# Side-chain changes in a minibinder against a nitroreductase domain-containing protein

The target was a nitroreductase domain-containing protein from Spirochaetota.

Target sequence: MFKELILSRRSMRKFTCEDIEESFMDDLRICCYFSPSSRGIRGYKIIFVKNSTMLGDLSKAKKGAELLQGAKLAVVIIGVPEKTDVWIEDCSIVASNILNLCEEKKIGACWVQIRNRFHTDDISADEYTKKLLKIPENYSVECIIGIGKRAFIPKPYNITDIDKTMFSDELFVE

Starting binder sequence: GALAELRRKFRQRLLRAIQDAAYDFDKPSGDNDDDGALPPDAVFAKARREPELRRDLRRRLRRVRRRFRRELRRL

Backbone model:
């Protein structure tokens, strides 16, 4: 069940032309709002983008955002640093839950990193995105999740790929 | 001041150059599941073993350093 979902979820960068059902938007809102956050503060805000012109503009945010041009939905995950010093963690939890929700619904998704990325030598991806979406300067964009119906079914992870040196018991081991 | 701002821009341009080189070398595909960037030390470690990455990284860093020197002369 959940283990299979973790193994099967892969980033999808190619989507079909099919629209995302409105019932999925309800699932997304629930997923985002009830994700765990530090002290239950919910130090984040969410913008849903479906407009094709706006998706195309978002695809220019940085190298690697081009997949957004073919997406049917983008979920822009915005931290509120004035509310919490762990907004990056809170945003990342929301983003991860969205990825897993998409896999559960057999919908393709891909994380597009915005924080610490660059639109040009002089304009950050965060600055570009905030200007485009009219997000005030006191907010910070963590990432954008590009969403669409899967163009193909990617190969799942194989549990034999586990590097056992990632794990130790009780004490740190190199 | 003007020097501090120029140094800040230089550091940002270096980081972008490193990120772009790593991205172009390991461009995400159906076999890669991340939008991850390696930290600079990891990129340099990888470049020691990967001649194409090393060459591209050197080219990008040379360009950034040349731009910094040019802008520094303008004060």
């Amino acid at each position: 069940m959940f283990k299979e979902l973790i193994l099967s979820r892969r980033s999808m960068r190619k989507f079909t032309c099919e629209d995302i059902e409105e019932s999925f938007m309800d699932d997304l809102r629930i997923c985002c709002y009830f994700s765990p956050s530090s002290r239950g503060i919910r130090g984040y805000k969410i913008i849903f983008v479906k407009n094709s012109t706006m998706l195309g503009d978002l695809s220019k945010a940085k190298k690697g955002a081009e997949l957004l041009q073919g997406a049917k939905l983008a979920v822009v995950i915005i931290g509120v640093p004035e509310k919490t010093d762990v907004w990056i963690e809170d945003c990342s939890i929301v983003a991860s839950n969205i990825l897993n929700l998409c896999e559960e619904k057999k919908i393709g998704a891909c994380w597009v990193q915005i924080r610490n990325r660059f639109h040009t030598d002089d304009i950050s991806a965060d600055e570009y995105t905030k200007k485009l979406l009219k997000i005030p300067e006191n907010y910070s964009v963590e990432c954008i999740i590009g969403i669409g119906k899967r163009a193909f079914i990617p190969k799942p992870y194989n549990i034999t790929d586990i590097d056992k040196t990632m794990f130790s018991d009780e004490l740190f081991v190199e | 001041g003007a020097l501090a701002e120029l140094r800040r821009k230089f550091r940002q341009r270096l980081l972008r150059a490193i990120q772009d080189a790593a991205y172009d070398f390991d461009k995400p595909s159906g076999d890669n599941d991340d939008d991850g960037a390696l930290p600079p030390d990891a990129v340099f470690a990888k470049a020691r073993r990967e001649p194409e990455l090393r060459r591209d990284l050197r080219r990008r860093l040379r360009r950034v350093r040349r731009r910094f020197r040019r802008e520094l002369r303008r004060l």

All structures and effects on binding described here were computed, and none was measured.

## 1. Asp33Glu + Asp35Ser

Asp33Glu + Asp35Ser, both in the binder's loop, left predicted affinity about the same, so the starting design remained the running best. Glu33 kept the salt bridge to target Arg9 and a hydrogen bond to Ser11, but lost the bonds to Tyr157 and the Ser11 backbone. Ser35 gave up contacts with target Lys62, Val112 and Gln113, suggesting that these were dispensable.

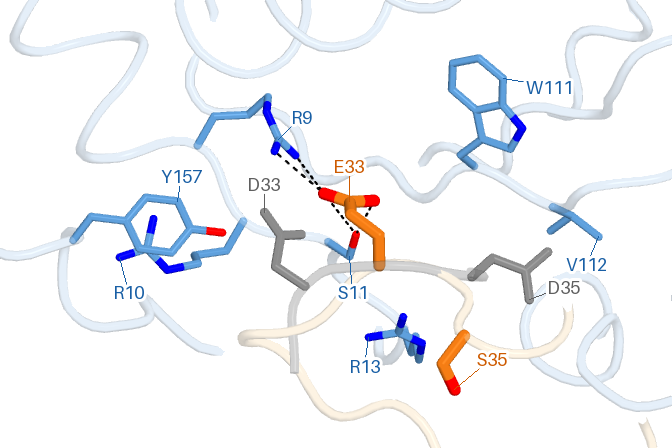
Asp33Glu + Asp35Ser, with old side chains in gray, new ones in orange, and target residues including Arg9, Ser11 and Tyr157 in blue. In every panel, a dashed line is a polar contact in that particular model; the discussion ignores those that don't recur across predictions.

## 2. Tyr23Asp

Tyr23Asp, in helix 1 of the binder, was strongly disfavored by the calculation and was dropped. The tyrosine had rested against target Lys63 and Gly64, whereas the variant could not be placed reliably on the target. A short carboxylate probably could not replace the ring's broad packing surface, even beside a lysine.

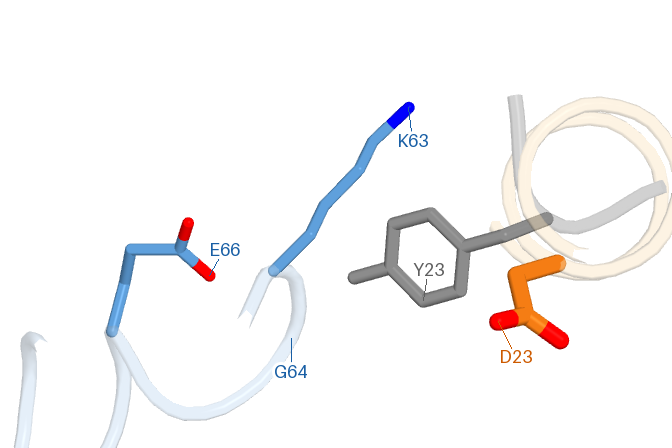
Tyr23Asp beside target Lys63, Gly64 and Glu66.

## 3. Arg16Lys + Asn32Thr

Computed binding went up with Arg16Lys + Asn32Thr, which became the running best. In helix 1, Lys16 preserved the arginine's salt bridge to target Asp121 and its packing against Phe118, Thr120 and Asp121. In the loop, Thr32 kept a backbone hydrogen bond to target Arg13, while binder Asp35 lost its bond to target Gln113. These contacts did not explain the gain, and neither change could be credited alone.

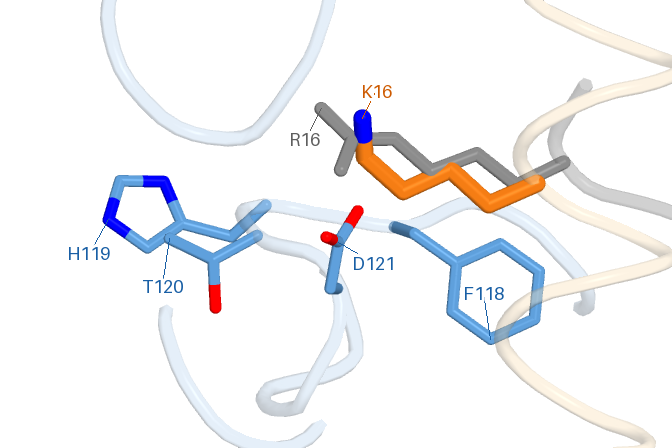
Arg16Lys with target Phe118, His119, Thr120 and Asp121.

## 4. Asp35Glu + Ala37Phe

The predicted effect of Asp35Glu + Ala37Phe was neutral, and the pair was not kept. Where Asp35 had only grazed target Lys62, Glu35 formed a salt bridge and also hydrogen-bonded to the Gln113 backbone. Phe37 lay against target Arg117, which alanine had hardly reached. The added loop contacts thus brought no net advantage.

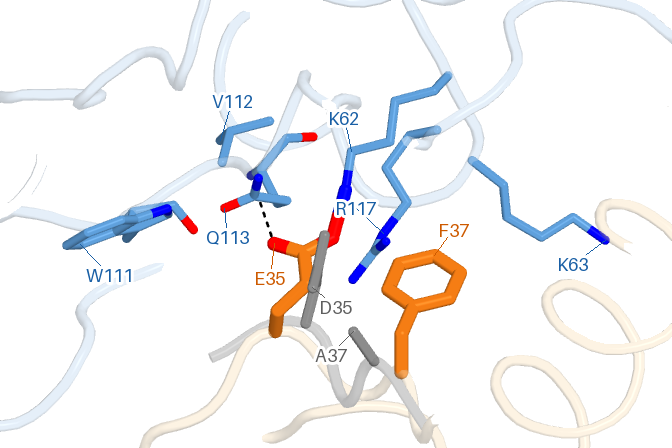
Asp35Glu + Ala37Phe near target Lys62, Gln113 and Arg117.

## 5. Tyr23Arg + Gly30Gln

The Tyr23Arg + Gly30Gln variant was less likely to bind, by the model, and was set aside. Arg23 still packed against target Lys63, but lost Gly64 and brought a positive charge close to target Arg117. Loop residue 30 made only marginal contact before and after. Charge repulsion was a plausible cause, although the two changes were not separated.

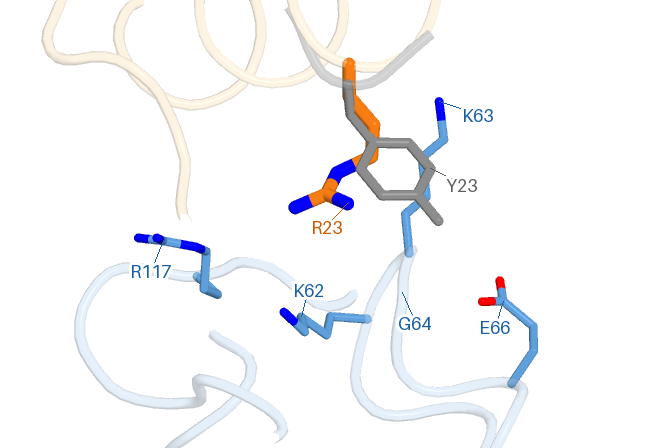
Tyr23Arg among target Lys63, Gly64 and Arg117.

## 6. Asp35Thr

Asp35Thr made no appreciable difference to computed binding, and the running best stood. Threonine exchanged a glancing contact with target Lys62 for packing against Trp111. Together with the earlier serine and glutamate variants, this suggested a tolerant loop position.

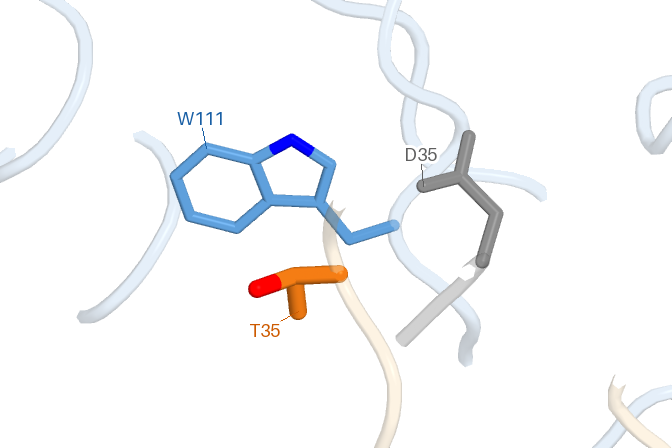
Asp35Thr near target Trp111, with the old binder laid onto the new pose.

## 7. Ala37Tyr

Predicted affinity was higher with Ala37Tyr, and the change was carried forward. Unlike the small alanine, tyrosine packed against target Arg117 and hydrogen-bonded to the Lys63 backbone. Elsewhere in the loop, binder Gly30 replaced Ser29 as a backbone partner of target Arg13, and binder Asp31 gained contacts with target Arg10 and Ser11. The hydroxyl may have supplied what phenylalanine lacked, although Phe37 had been tested only alongside another change.

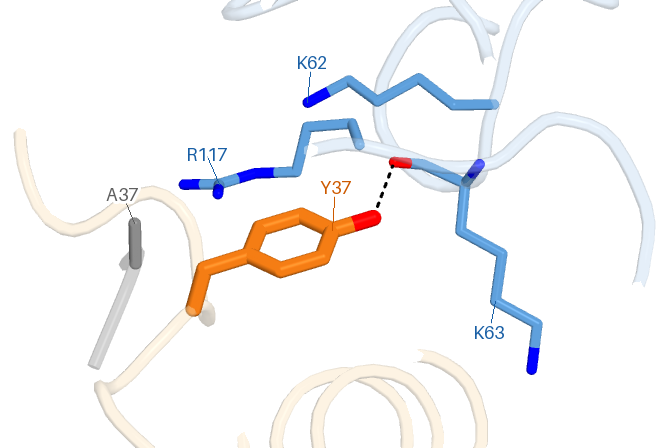
Ala37Tyr with target Lys62, Lys63 and Arg117.

## 8. Gln19Asn

Gln19Asn had a negative predicted effect and was not retained. From helix 1, glutamine had hydrogen-bonded to the backbone of target Asn116 and packed against Phe118, whereas asparagine scarcely reached either. The same amide on a side chain one methylene shorter apparently could not span the gap.

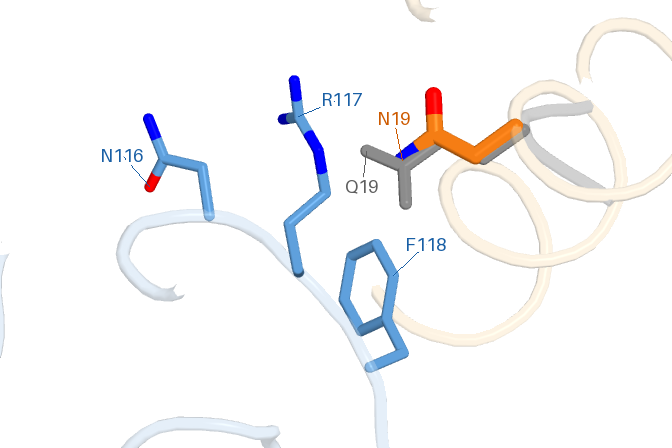
Gln19Asn facing target Asn116, Arg117 and Phe118.

## 9. Leu15Phe

With Leu15Phe, computed binding went down, so leucine stayed. Both side chains packed from helix 1 against target Phe118, and the contacts offered no explanation. The larger, stiffer ring may simply have fitted less well.

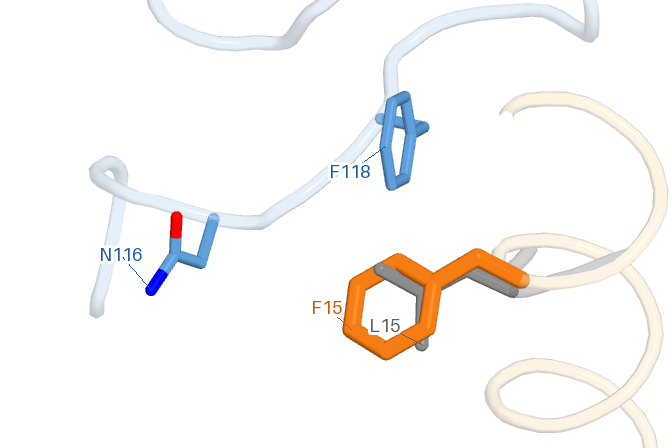
Leu15Phe next to target Asn116 and Phe118.

## 10. Asp20Gln

Asp20Gln gave much lower predicted affinity and was discarded. The aspartate, in helix 1, had lain against target Lys63, and no dependable binding arrangement emerged for the variant. A short acidic side chain may have suited this positively charged patch, even though Asp20 had not formed a salt bridge.

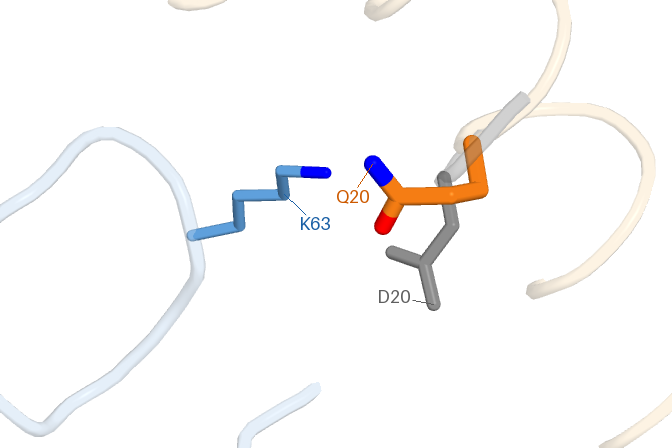
Asp20Gln beside target Lys63.

## 11. Tyr23Phe

The calculation neither favored nor disfavored Tyr23Phe, and the running best kept its tyrosine. Phenylalanine packed against target Lys63 and Gly64 just as tyrosine had. Set beside the aspartate and arginine variants, this implied that the aromatic ring mattered and its hydroxyl added little.

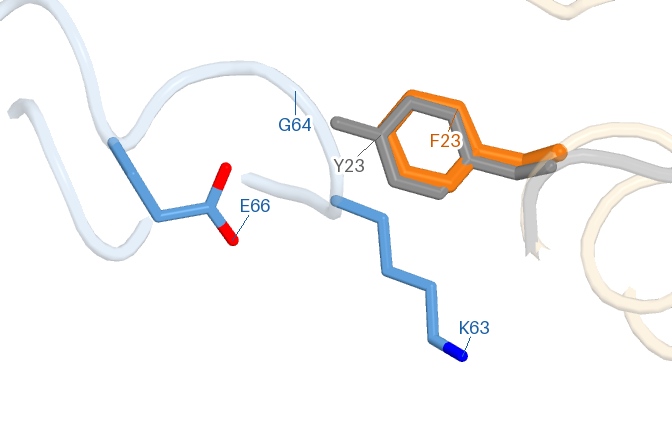
Tyr23Phe with target Lys63, Gly64 and Glu66.

## 12. Arg60Ile

Computed binding fell sharply with Arg60Ile, in helix 3, and the change was rejected. Arg60 had sat near the similarly charged target Lys63, while isoleucine made no lasting target contact. Removing an apparent repulsion therefore did not help, and the local contacts did not explain why. Binder Gly30 and Asp31 lost backbone hydrogen bonds to target Arg13 and Ser11, respectively, so the arginine may have supported the loop indirectly.

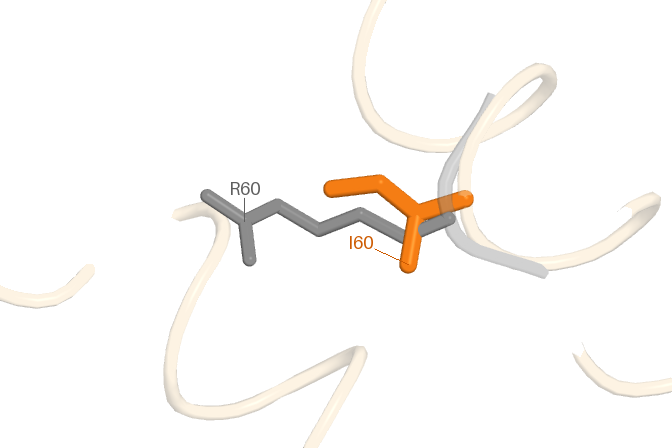
Arg60Ile, with the old binder laid onto the new pose and no target residue near enough to draw.

## 13. Asp33His

Asp33His was disfavored by the calculation and was not adopted. Aspartate had formed a salt bridge to target Arg9 and hydrogen bonds to Ser11 and Tyr157, whereas histidine only packed against Trp111. Binder Asp31 took over the links to target Arg9 and Ser11 at the expense of several of its own contacts, suggesting that this site attracted a carboxylate.

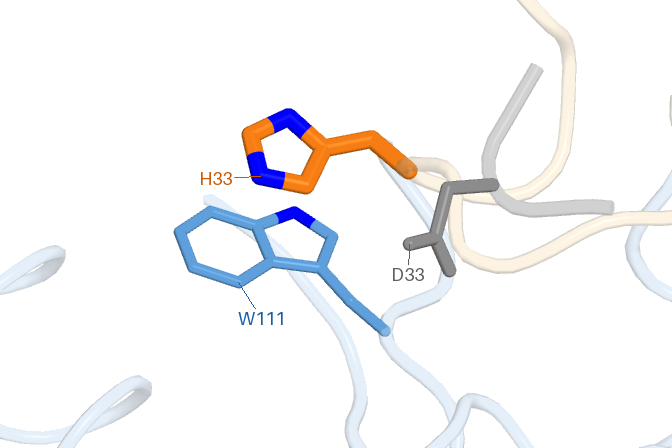
Asp33His near target Trp111, with the old binder superimposed on the new pose.

## 14. Asp31Ala

The Asp31Ala variant was more likely to bind, by the model, and became the running best. Alanine lost the contacts with target Arg10, including a salt bridge, but kept the backbone hydrogen bond with Ser11 and the packing against Phe152 and Pro154. A methyl group may have suited these nonpolar neighbors better than a carboxylate, which is costly to remove from water.

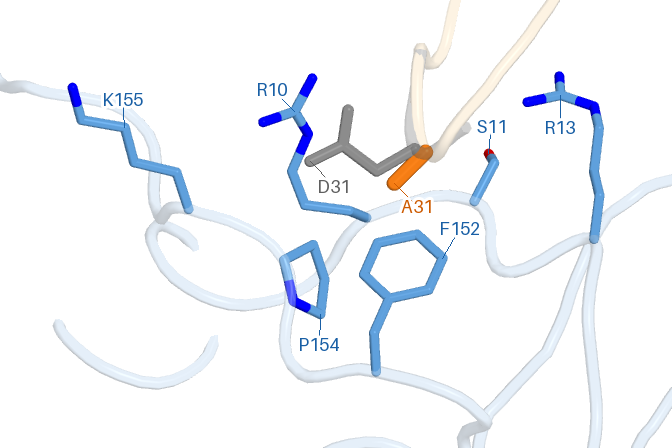
Asp31Ala among target Arg10, Ser11, Phe152 and Pro154.

## 15. Lys16Glu + Tyr37Leu

Lys16Glu + Tyr37Leu had a strongly negative predicted effect, and neither change was kept. The variant yielded no reliable complex. Glutamate put an acid where lysine had paired with target Asp121, and leucine lacked the hydroxyl available for bonding to the target's Lys63 backbone. Either change, or both, could have been responsible.

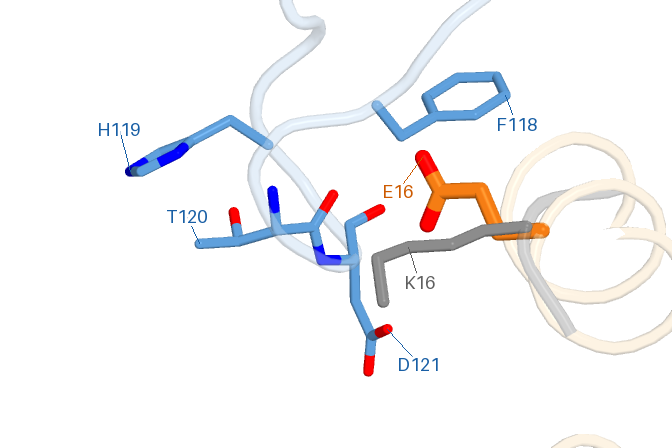
Lys16Glu near target Phe118, Thr120 and Asp121, with the variant laid onto the earlier design's pose.

## 16. Tyr37Arg

Predicted affinity was far lower with Tyr37Arg, so tyrosine remained. Arginine preserved the hydrogen bond to the target's Lys63 backbone and the packing against Arg117, but placed a positive charge near target Lys62 and Arg117. Binder Ala31 also lost its contacts with target Ser11 and Pro154. Repulsion probably outweighed the interactions that survived.

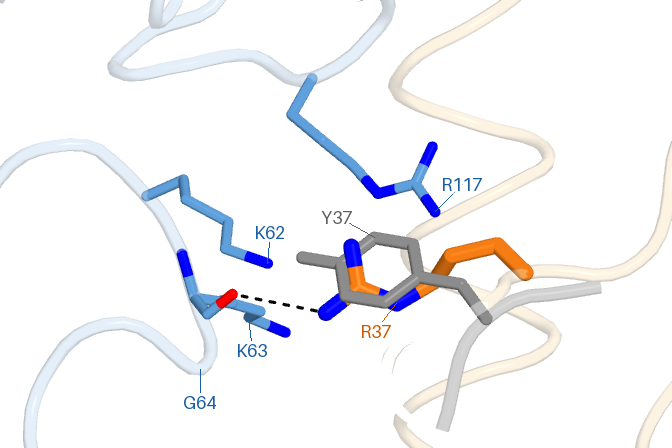
Tyr37Arg with target Lys62, Lys63, Gly64 and Arg117.

## 17. Asp33Asn

Asp33Asn sent computed binding steeply down and was dropped. Although similar in shape, the neutral amide lost the salt bridge to target Arg9 and the hydrogen bonds to Ser11 and Tyr157, leaving only faint contacts. Binder Ala31 also came away from target Ser11, Phe152 and Pro154. Because a glutamate variant had been tolerated and histidine had not, negative charge appeared to be the main requirement.

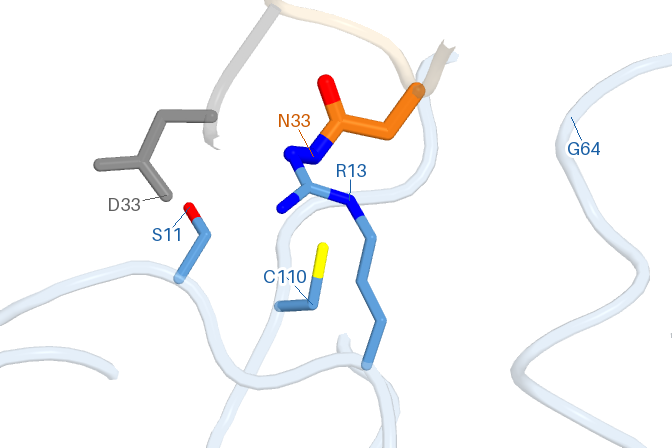
Asp33Asn near target Ser11, Arg13 and Cys110, with the old binder laid onto the new pose.

## 18. Thr32Trp + Arg67Asn

The calculation strongly disfavored Thr32Trp + Arg67Asn, leaving the running best unchanged. Trp32 kept the backbone hydrogen bond to target Arg13, but Asn67, in helix 3, lost the arginine's salt bridges to target Asp121 and Asp122. That loss was a likely contributor. The bulky tryptophan may also have disturbed the loop, where binder Ala31 lost its bond to target Ser11.

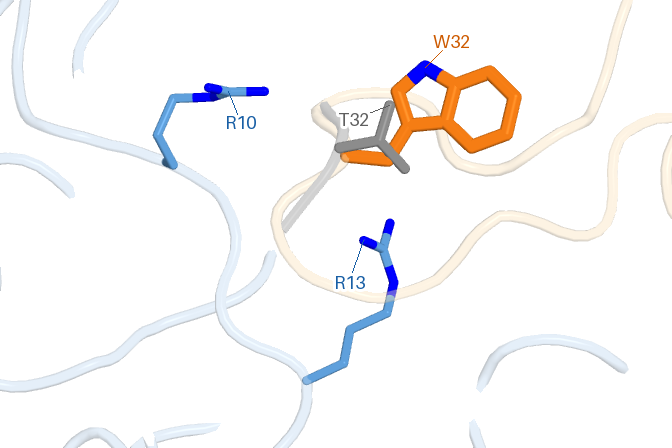
Thr32Trp beside target Arg10 and Arg13.

## The final design and what the predictions favored

The best design overall was variant 14, carrying Arg16Lys + Asp31Ala + Asn32Thr + Ala37Tyr. Its predicted affinity was much higher than that of the starting design, and its interface was modelled with confidence.

Final binder sequence: GALAELRRKFRQRLLKAIQDAAYDFDKPSGATDDDGYLPPDAVFAKARREPELRRDLRRRLRRVRRRFRRELRRL

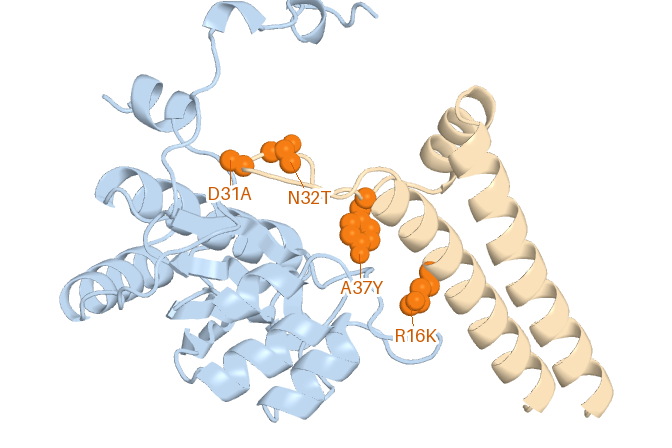
The whole final complex, with the target in pale blue, the binder in pale orange, and side chains that differ from the start as orange spheres.

On helix 1, the predictions favored leucine at binder position 15 and glutamine at 19 against target Phe118, with aspartate at 20 and an aromatic ring at 23 against target Lys63. Basic residues at binder positions 16 and 67 appeared to suit the acidic patch of target Asp121 and Asp122, although that evidence came from paired changes. Binder Gln12, Arg13 and Asp24 also made contacts but were never varied.

In the loop, the predictions favored a carboxylate at 33 for target Arg9 and Ser11, alanine at 31 against target Phe152 and Pro154, and tyrosine at 37 against target Arg117. Position 32 bonded through its backbone, and position 35 tolerated several side chains.

The calculations argued against removing the acid at binder position 20 or 33, shortening Gln19, enlarging Leu15 to phenylalanine, or replacing Arg60 with isoleucine. They also disfavored a positive charge beside target Arg117, clearly at binder position 37 and probably at 23.